# Edits to a nanobody against a Pseudomonas DUF3077 domain-containing protein

Target sequence: MNNHDKAVHMIETEIATIPTTQFPVMAGSVCRMAVFLAHRLDAIVSTERDEYLKRIRALEMTRYVELLKGEAA

Starting nanobody, numbered sequentially along its chain: EVQLVESGGGLVQPGRSLTLSCAASGFTVRAWAMGWYRQAPGKQRELVAAISYLGTKYADSVKGRFTISRDNAKNSIYLQMNSLRPEDTALYYCARLLDMGTDIGLDYWGQGTQVTVSS

Backbone model:
Amino acid sequence: MNNHDKAVHMIETEIATIPTTQFPVMAGSVCRMAVFLAHRLDAIVSTERDEYLKRIRALEMTRYVELLKGEAA
Amino acid sequence: EVQLVESGGGLVQPGRSLTLSCAASGFTVRAWAMGWYRQAPGKQRELVAAISYLGTKYADSVKGRFTISRDNAKNSIYLQMNSLRPEDTALYYCARLLDMGTDIGLDYWGQGTQVTVSS
Repeated sequence: MNNHDKAVHMIETEIATIPTTQFPVMAGSVCRMAVFLAHRLDAIVSTERDEYLKRIRALEMTRYVELLKGEAA
Repeated sequence: EVQLVESGGGLVQPGRSLTLSCAASGFTVRAWAMGWYRQAPGKQRELVAAISYLGTKYADSVKGRFTISRDNAKNSIYLQMNSLRPEDTALYYCARLLDMGTDIGLDYWGQGTQVTVSS
């Protein structure tokens, strides 16, 4: 696997934890660290970085609100 | 502005094939999960297939017959539908997803393309 595929796989694996986590802010932070590191290492380009950050923020906020309303399983 | 434009629907006989296309604009599909949903008259909308870098996911009713794919260079996703059955008749929607595994992430969807399978 090349570095891009390794980085994207890691980012996606961490994103997949957000929908069920009890700690969305922490999970989001782990995801963002993975994205920034991948970009710093040139494994992803800046447009990928920005799209991932947008996606992570939306998913984190959605899960956070879900927990505040008591709607989570 | 996020836009998803579906195409490729039509009227076909049972056992035939169709390929649906979805052109995305306003975002880069490669960093997102993407999916196909369908809704038949009188039924709830259901996930048909989803794709991300982690892999693909299919509804049980379409496994082995439908294949989702992504072309990052064309900023598009596709649904190859083989061995079509009358029960596949529905309006098919392309969707951007925050997450492939749940409906929590259904973020944007298009206007849909009609697939009708009938003798």

All structures and binding changes were computed predictions for each variant, and none was measured.

## Step 1: L54->F

The prediction was that L54->F, in CDR2, weakened binding. Leucine had rested against target H9 and E12, whereas phenylalanine met E12 and T13. Binder Y53 shifted from target H4 toward H9 and E12, and binder R30 and I104 lost some packing, so the larger ring may have disturbed the wider fit. The starting design remained the template, the best design so far.

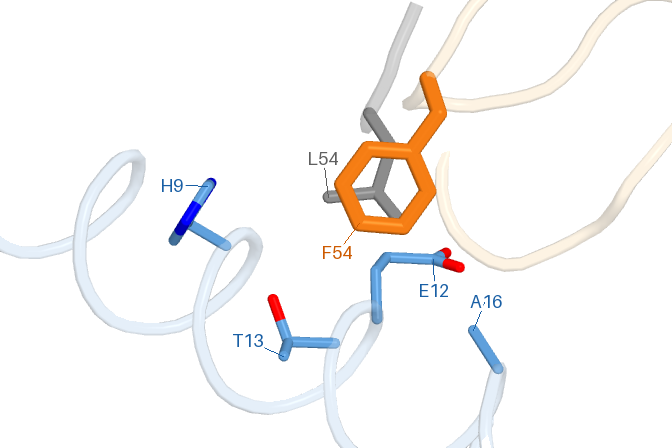
L54->F, with the old side chain in gray, the new one in orange, and target H9, E12, T13 and A16 in blue. Throughout, dashed lines are the polar contacts of just the one model drawn; some don't hold up in repeat predictions, and the text doesn't count them.

## Step 2: Y53->I

It was Y53->I, also in CDR2, that came next: predicted binding worsened. Tyrosine had touched target H4 and V8, while isoleucine lay against D5, V8, H9 and E12. Packing was lost elsewhere, between binder R30, A31 and I104 and target E48, E51 and P19 respectively, which may have outweighed the new contacts.

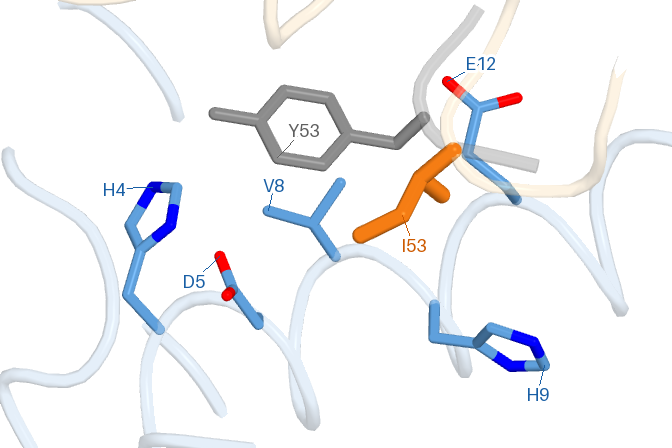
Y53->I beside target H4, D5, V8, H9 and E12.

## Step 3: I104->Q

The I104->Q variant brought neither gain nor loss in predicted binding and was set aside. This CDR3 isoleucine had leaned on target P19 and T62, whereas glutamine only grazed T62 and E66. The hydrophobic contact therefore seemed to contribute little.

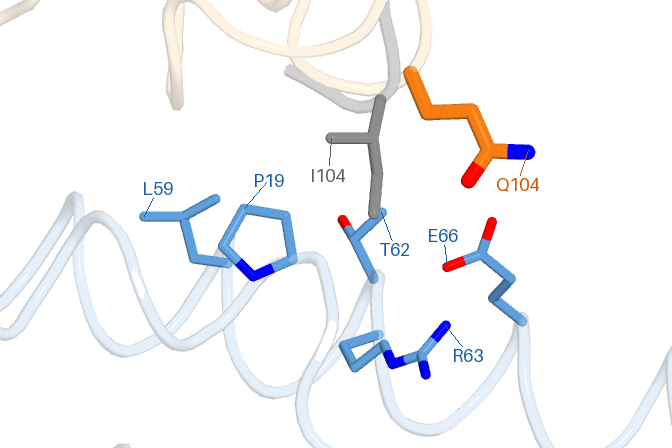
I104->Q with target P19, L59, T62, R63 and E66.

## Step 4: I104->S

I104->S was expected to leave binding about the same. The small, polar serine gave up the packing against target P19 and T62 and formed a hydrogen bond to E66. The position again appeared tolerant, and the template kept isoleucine.

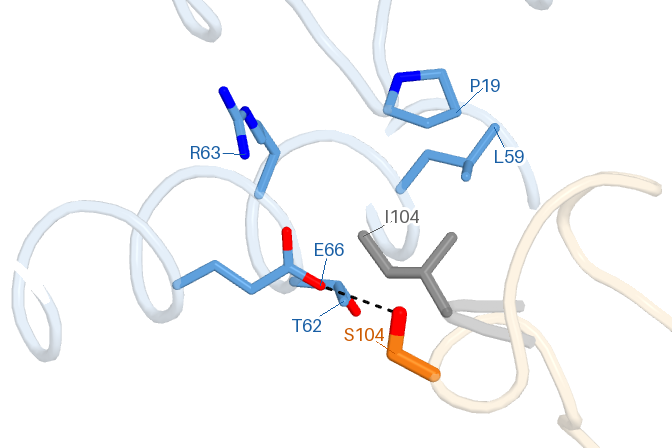
I104->S with target P19, L59, T62, R63 and E66.

## Step 5: A31->F

The next edit was A31->F, in CDR1: predicted binding worsened sharply. Phenylalanine kept alanine's contacts with target E51 and Y52 and its backbone hydrogen bond to R55, and also reached E48. However, binder R30, Y53 and L54 each lost a packing contact as other contacts formed, suggesting that the bulky ring forced a poorer overall fit.

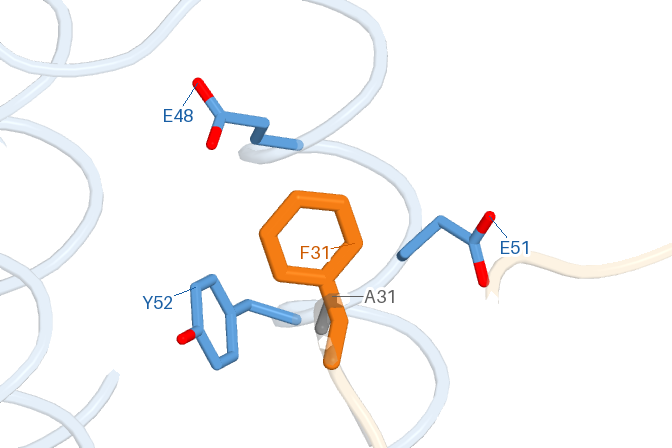
A31->F against target E48, E51 and Y52.

## Step 6: R30->N

The R30->N variant was dropped, with far worse predicted binding. This CDR1 arginine had formed a salt bridge with target E48 and a hydrogen bond to H4. The variant could not be placed reliably, but a short, neutral asparagine would be unable to supply that salt bridge, a plausible cause of the loss.

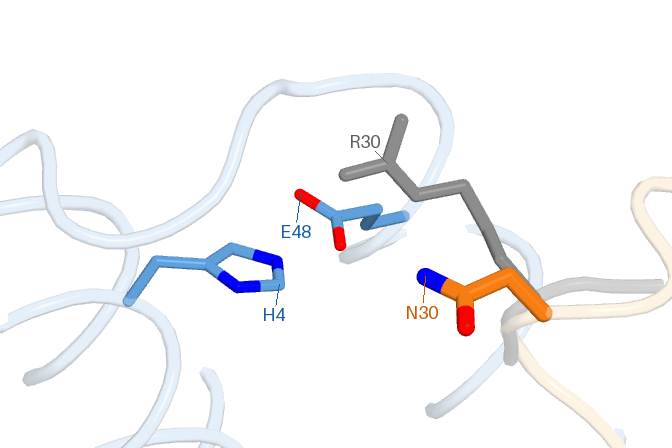
R30->N, laid onto the template's pose, with target H4 and E48.

## Step 7: L54->E

The prediction was that L54->E greatly weakened binding. Glutamate retained leucine's contacts with target H9 and E12 and even added a hydrogen bond to H9. It also put a negative charge beside target E12, and that repulsion probably cost more than the new bond provided.

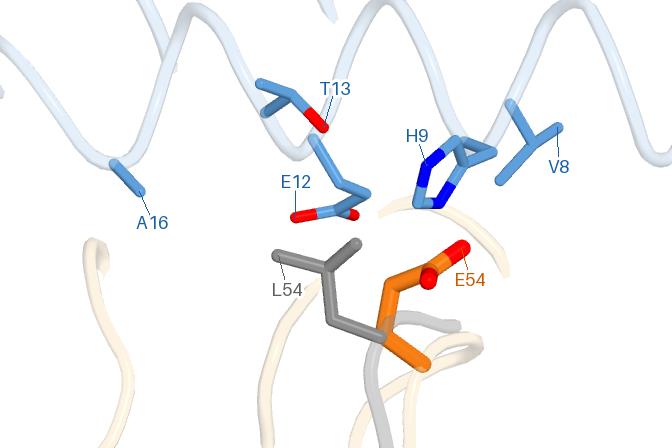
L54->E near target V8, H9, E12, T13 and A16.

## Step 8: R30->K

It was R30->K that followed: predicted binding improved, and lysine entered the template. It preserved the packing and salt bridge with target E48 but lost the hydrogen bond to H4. Together with the asparagine result, this pointed to a long, positive side chain as the important feature. The contacts did not explain why lysine surpassed arginine.

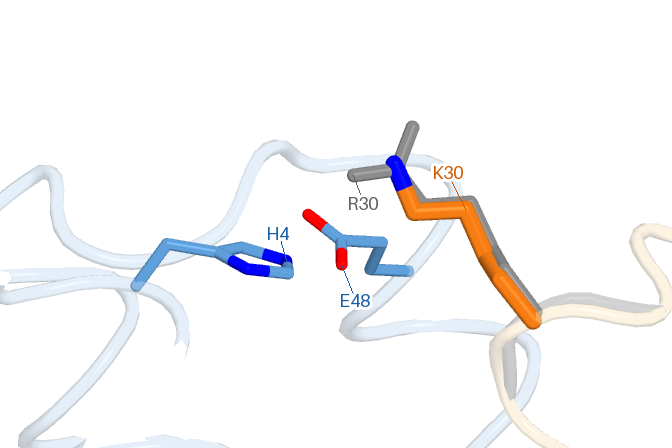
R30->K with target H4 and E48.

## Step 9: F27->K/L98->K

The F27->K/L98->K variant was discarded, as it was predicted to bind far worse. F27 in CDR1 had only brushed target E51, while L98 in CDR3 had sat against R55, A58 and L59, with a backbone hydrogen bond to R55. No dependable pose emerged. A charge in that largely nonpolar patch, beside target R55, may have been unfavorable, but the two edits were not tested separately.

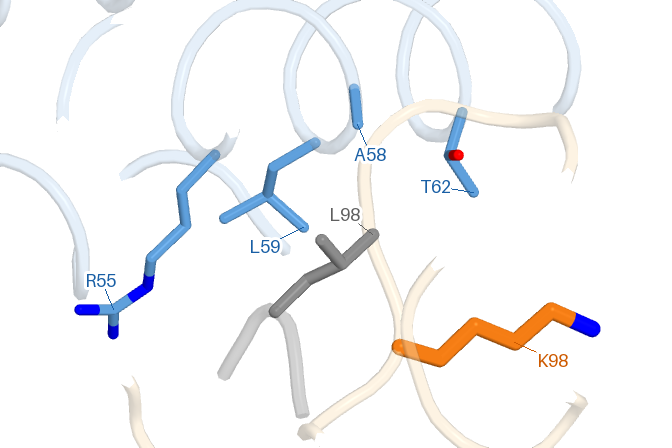
L98->K, laid onto the template's pose, with target R55, A58, L59 and T62.

## Step 10: A31->V

A31->V was predicted to strengthen binding and was carried forward. In this template alanine had packed only against target Y52. Valine also reached E48 and E51 and kept the backbone hydrogen bond to R55, while binder T28 gained hydrogen bonds to target E51. Phenylalanine had touched the same residues, so the difference probably lay in size, with valine filling the space without crowding it.

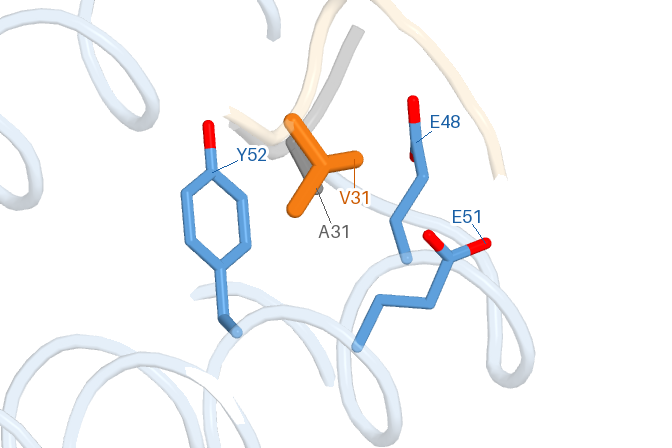
A31->V against target E48, E51 and Y52.

## Step 11: L54->F

It was L54->F that was tried again, now alongside binder K30 and V31: predicted binding held. The ring once more exchanged target H9 for T13 while staying on E12. Binder Y53 gained a hydrogen bond to target H9 but lost its contacts with D5, perhaps an even trade. Leucine stayed in the template.

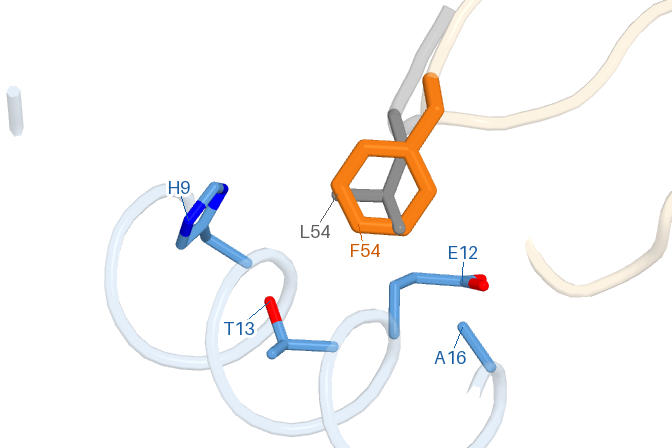
L54->F with target H9, E12, T13 and A16.

## Step 12: M100->L/T102->V

The M100->L/T102->V variant, edited in CDR3, was kept for its better predicted binding. Binder position 100 made no lasting target contact with either side chain. T102 had only skimmed target P19, whereas the similarly shaped but nonpolar valine packed against P19 and L59.

Elsewhere, binder K30 gained a hydrogen bond to target H4, binder D99 approached the like-charged target E12, and several packing contacts shifted. The new hydrophobic contact was a plausible source of the gain, although neither edit was isolated.

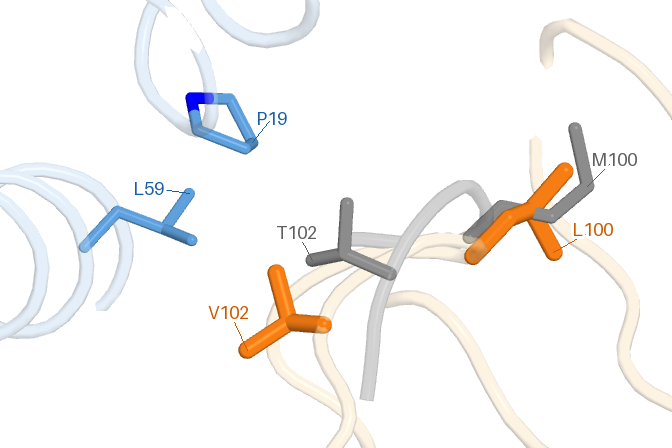
M100->L/T102->V with target P19 and L59.

## Step 13: F27->N/D99->Q

The prediction was that F27->N/D99->Q severely weakened binding, and the variant's placement was uncertain. Binder D99, though near target E12, had formed a salt bridge with R55 that neutral glutamine could not reproduce. Binder F27 had scarcely touched target E51, but it may have supported the shape of CDR1. Either edit could have been responsible.

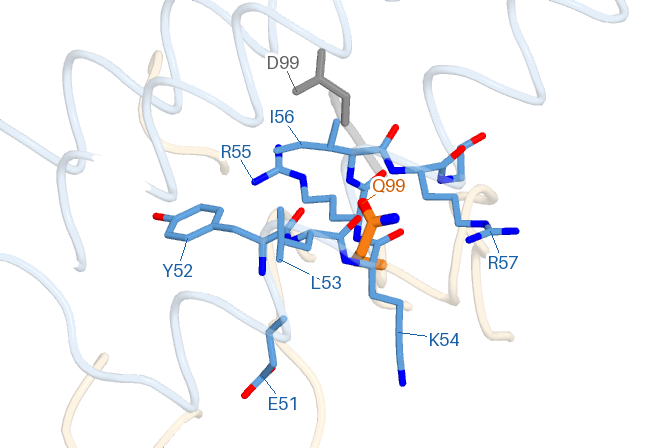
D99->Q, laid onto the template's pose, with target residues E51 through A58.

## Step 14: L54->F

L54->F was next examined on the template carrying L100 and V102: predicted binding held. Leucine had touched only target E12, while phenylalanine spread across H9, E12, T13 and A16. Binder D99 also no longer sat close to target E12. The contacts did not explain why this brought no benefit, and leucine was retained.

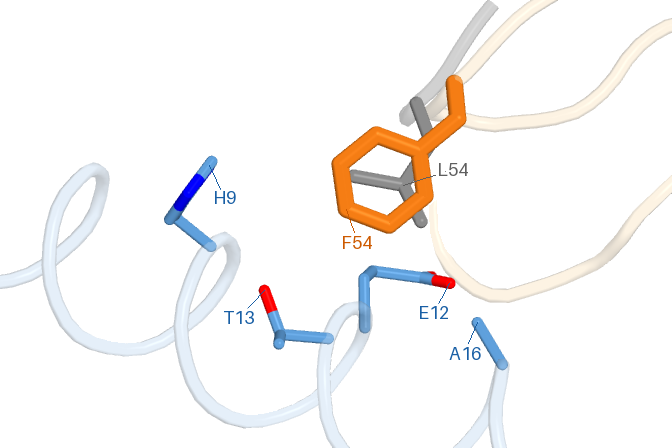
L54->F beside target H9, E12, T13 and A16.

## Step 15: Y53->H

The Y53->H variant showed no clear gain or loss in predicted binding and was not adopted. Histidine preserved the packing against target V8, H9 and E12, and replaced a hydrogen bond to the D5 backbone with one to H9. Given the earlier isoleucine result, a ring capable of hydrogen bonding seemed to suit this site.

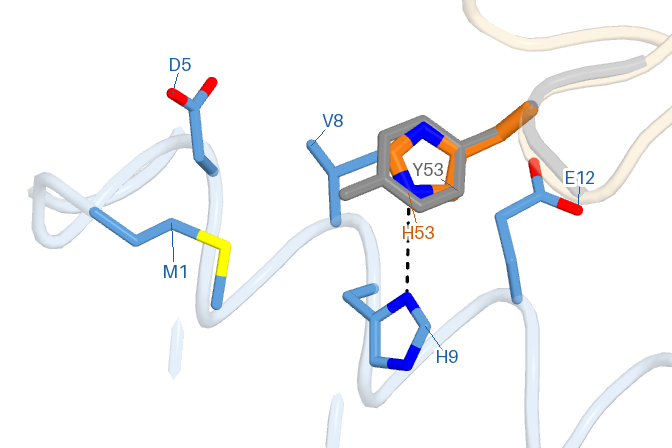
Y53->H among target M1, D5, V8, H9 and E12.

## Step 16: A33->V/D103->P

A33->V/D103->P was predicted to weaken binding, so the template stood. Binder position 33, in CDR1, only grazed target R55 before and after, and position 103, in CDR3, had no persistent target contact in either form. The contacts offered no explanation, though proline may have constrained the loop unfavorably.

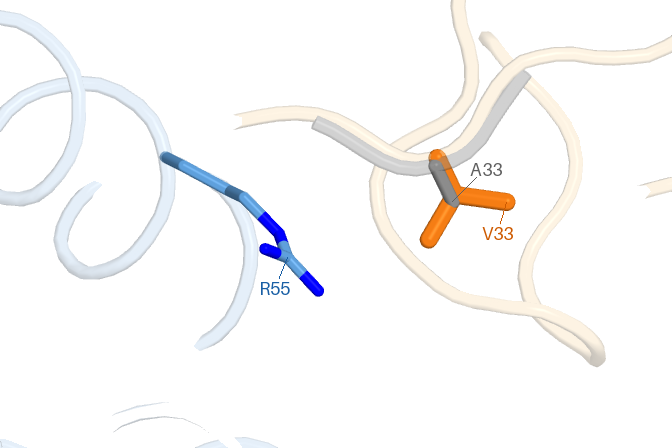
A33->V near target R55.

## Step 17: A33->V/L54->F

It was A33->V/L54->F that followed: predicted binding held, and neither edit was kept. Valine remained at the margin of target R55, and phenylalanine added T13 to leucine's contact with E12. Since L54->F alone had been neutral on this template, A33->V appeared harmless, making D103->P the likelier cause of the preceding loss.

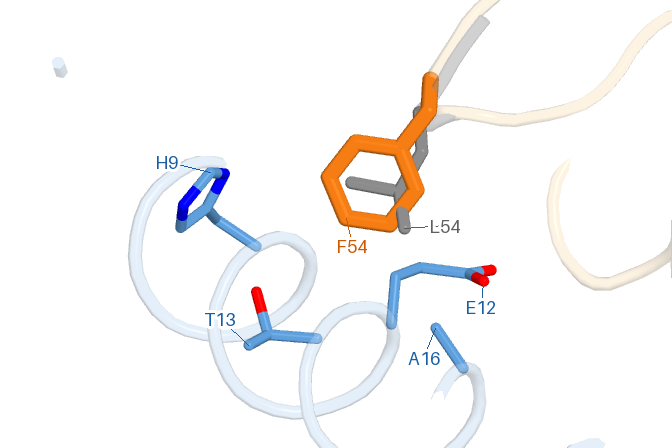
L54->F near target H9, E12, T13 and A16.

## The design with R30->K/A31->V/M100->L/T102->V

The best design was the template from step 12. It was predicted to bind far better than the starting nanobody, and its interface was modelled with confidence.

Final sequence: EVQLVESGGGLVQPGRSLTLSCAASGFTVKVWAMGWYRQAPGKQRELVAAISYLGTKYADSVKGRFTISRDNAKNSIYLQMNSLRPEDTALYYCARLLDLGVDIGLDYWGQGTQVTVSS

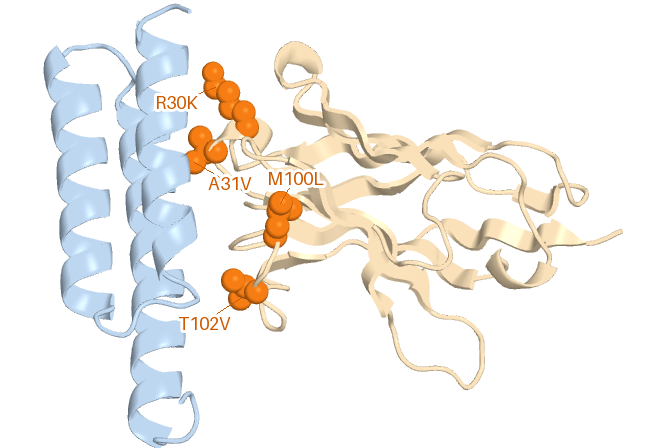
The final complex, with the target in pale blue, the binder in pale orange, and the side chains changed from the start as orange spheres.

## What the predictions favored

In CDR1, the predictions favored a positive side chain at binder position 30, preferably lysine, facing target E48, and a compact valine at 31 against E48, E51 and Y52. Binder T28 and W32 hydrogen-bonded to target E51 but were never varied. In CDR2, tyrosine or histidine suited position 53, along target V8, H9 and E12. Leucine sufficed at binder position 54, where phenylalanine never helped.

In CDR3, the favored design placed nonpolar L98 and V102 over target P19, A58 and L59, and paired binder D99 with target R55, although all three positions were tested only in double edits. Binder position 104 tolerated polar replacements.

The predictions argued against a short, neutral residue at binder position 30, a bulky ring at 31, isoleucine at 53, a negative charge at 54 and probably proline at 103. They also strongly disfavored the polar or charged replacement of binder F27 together with L98 or D99.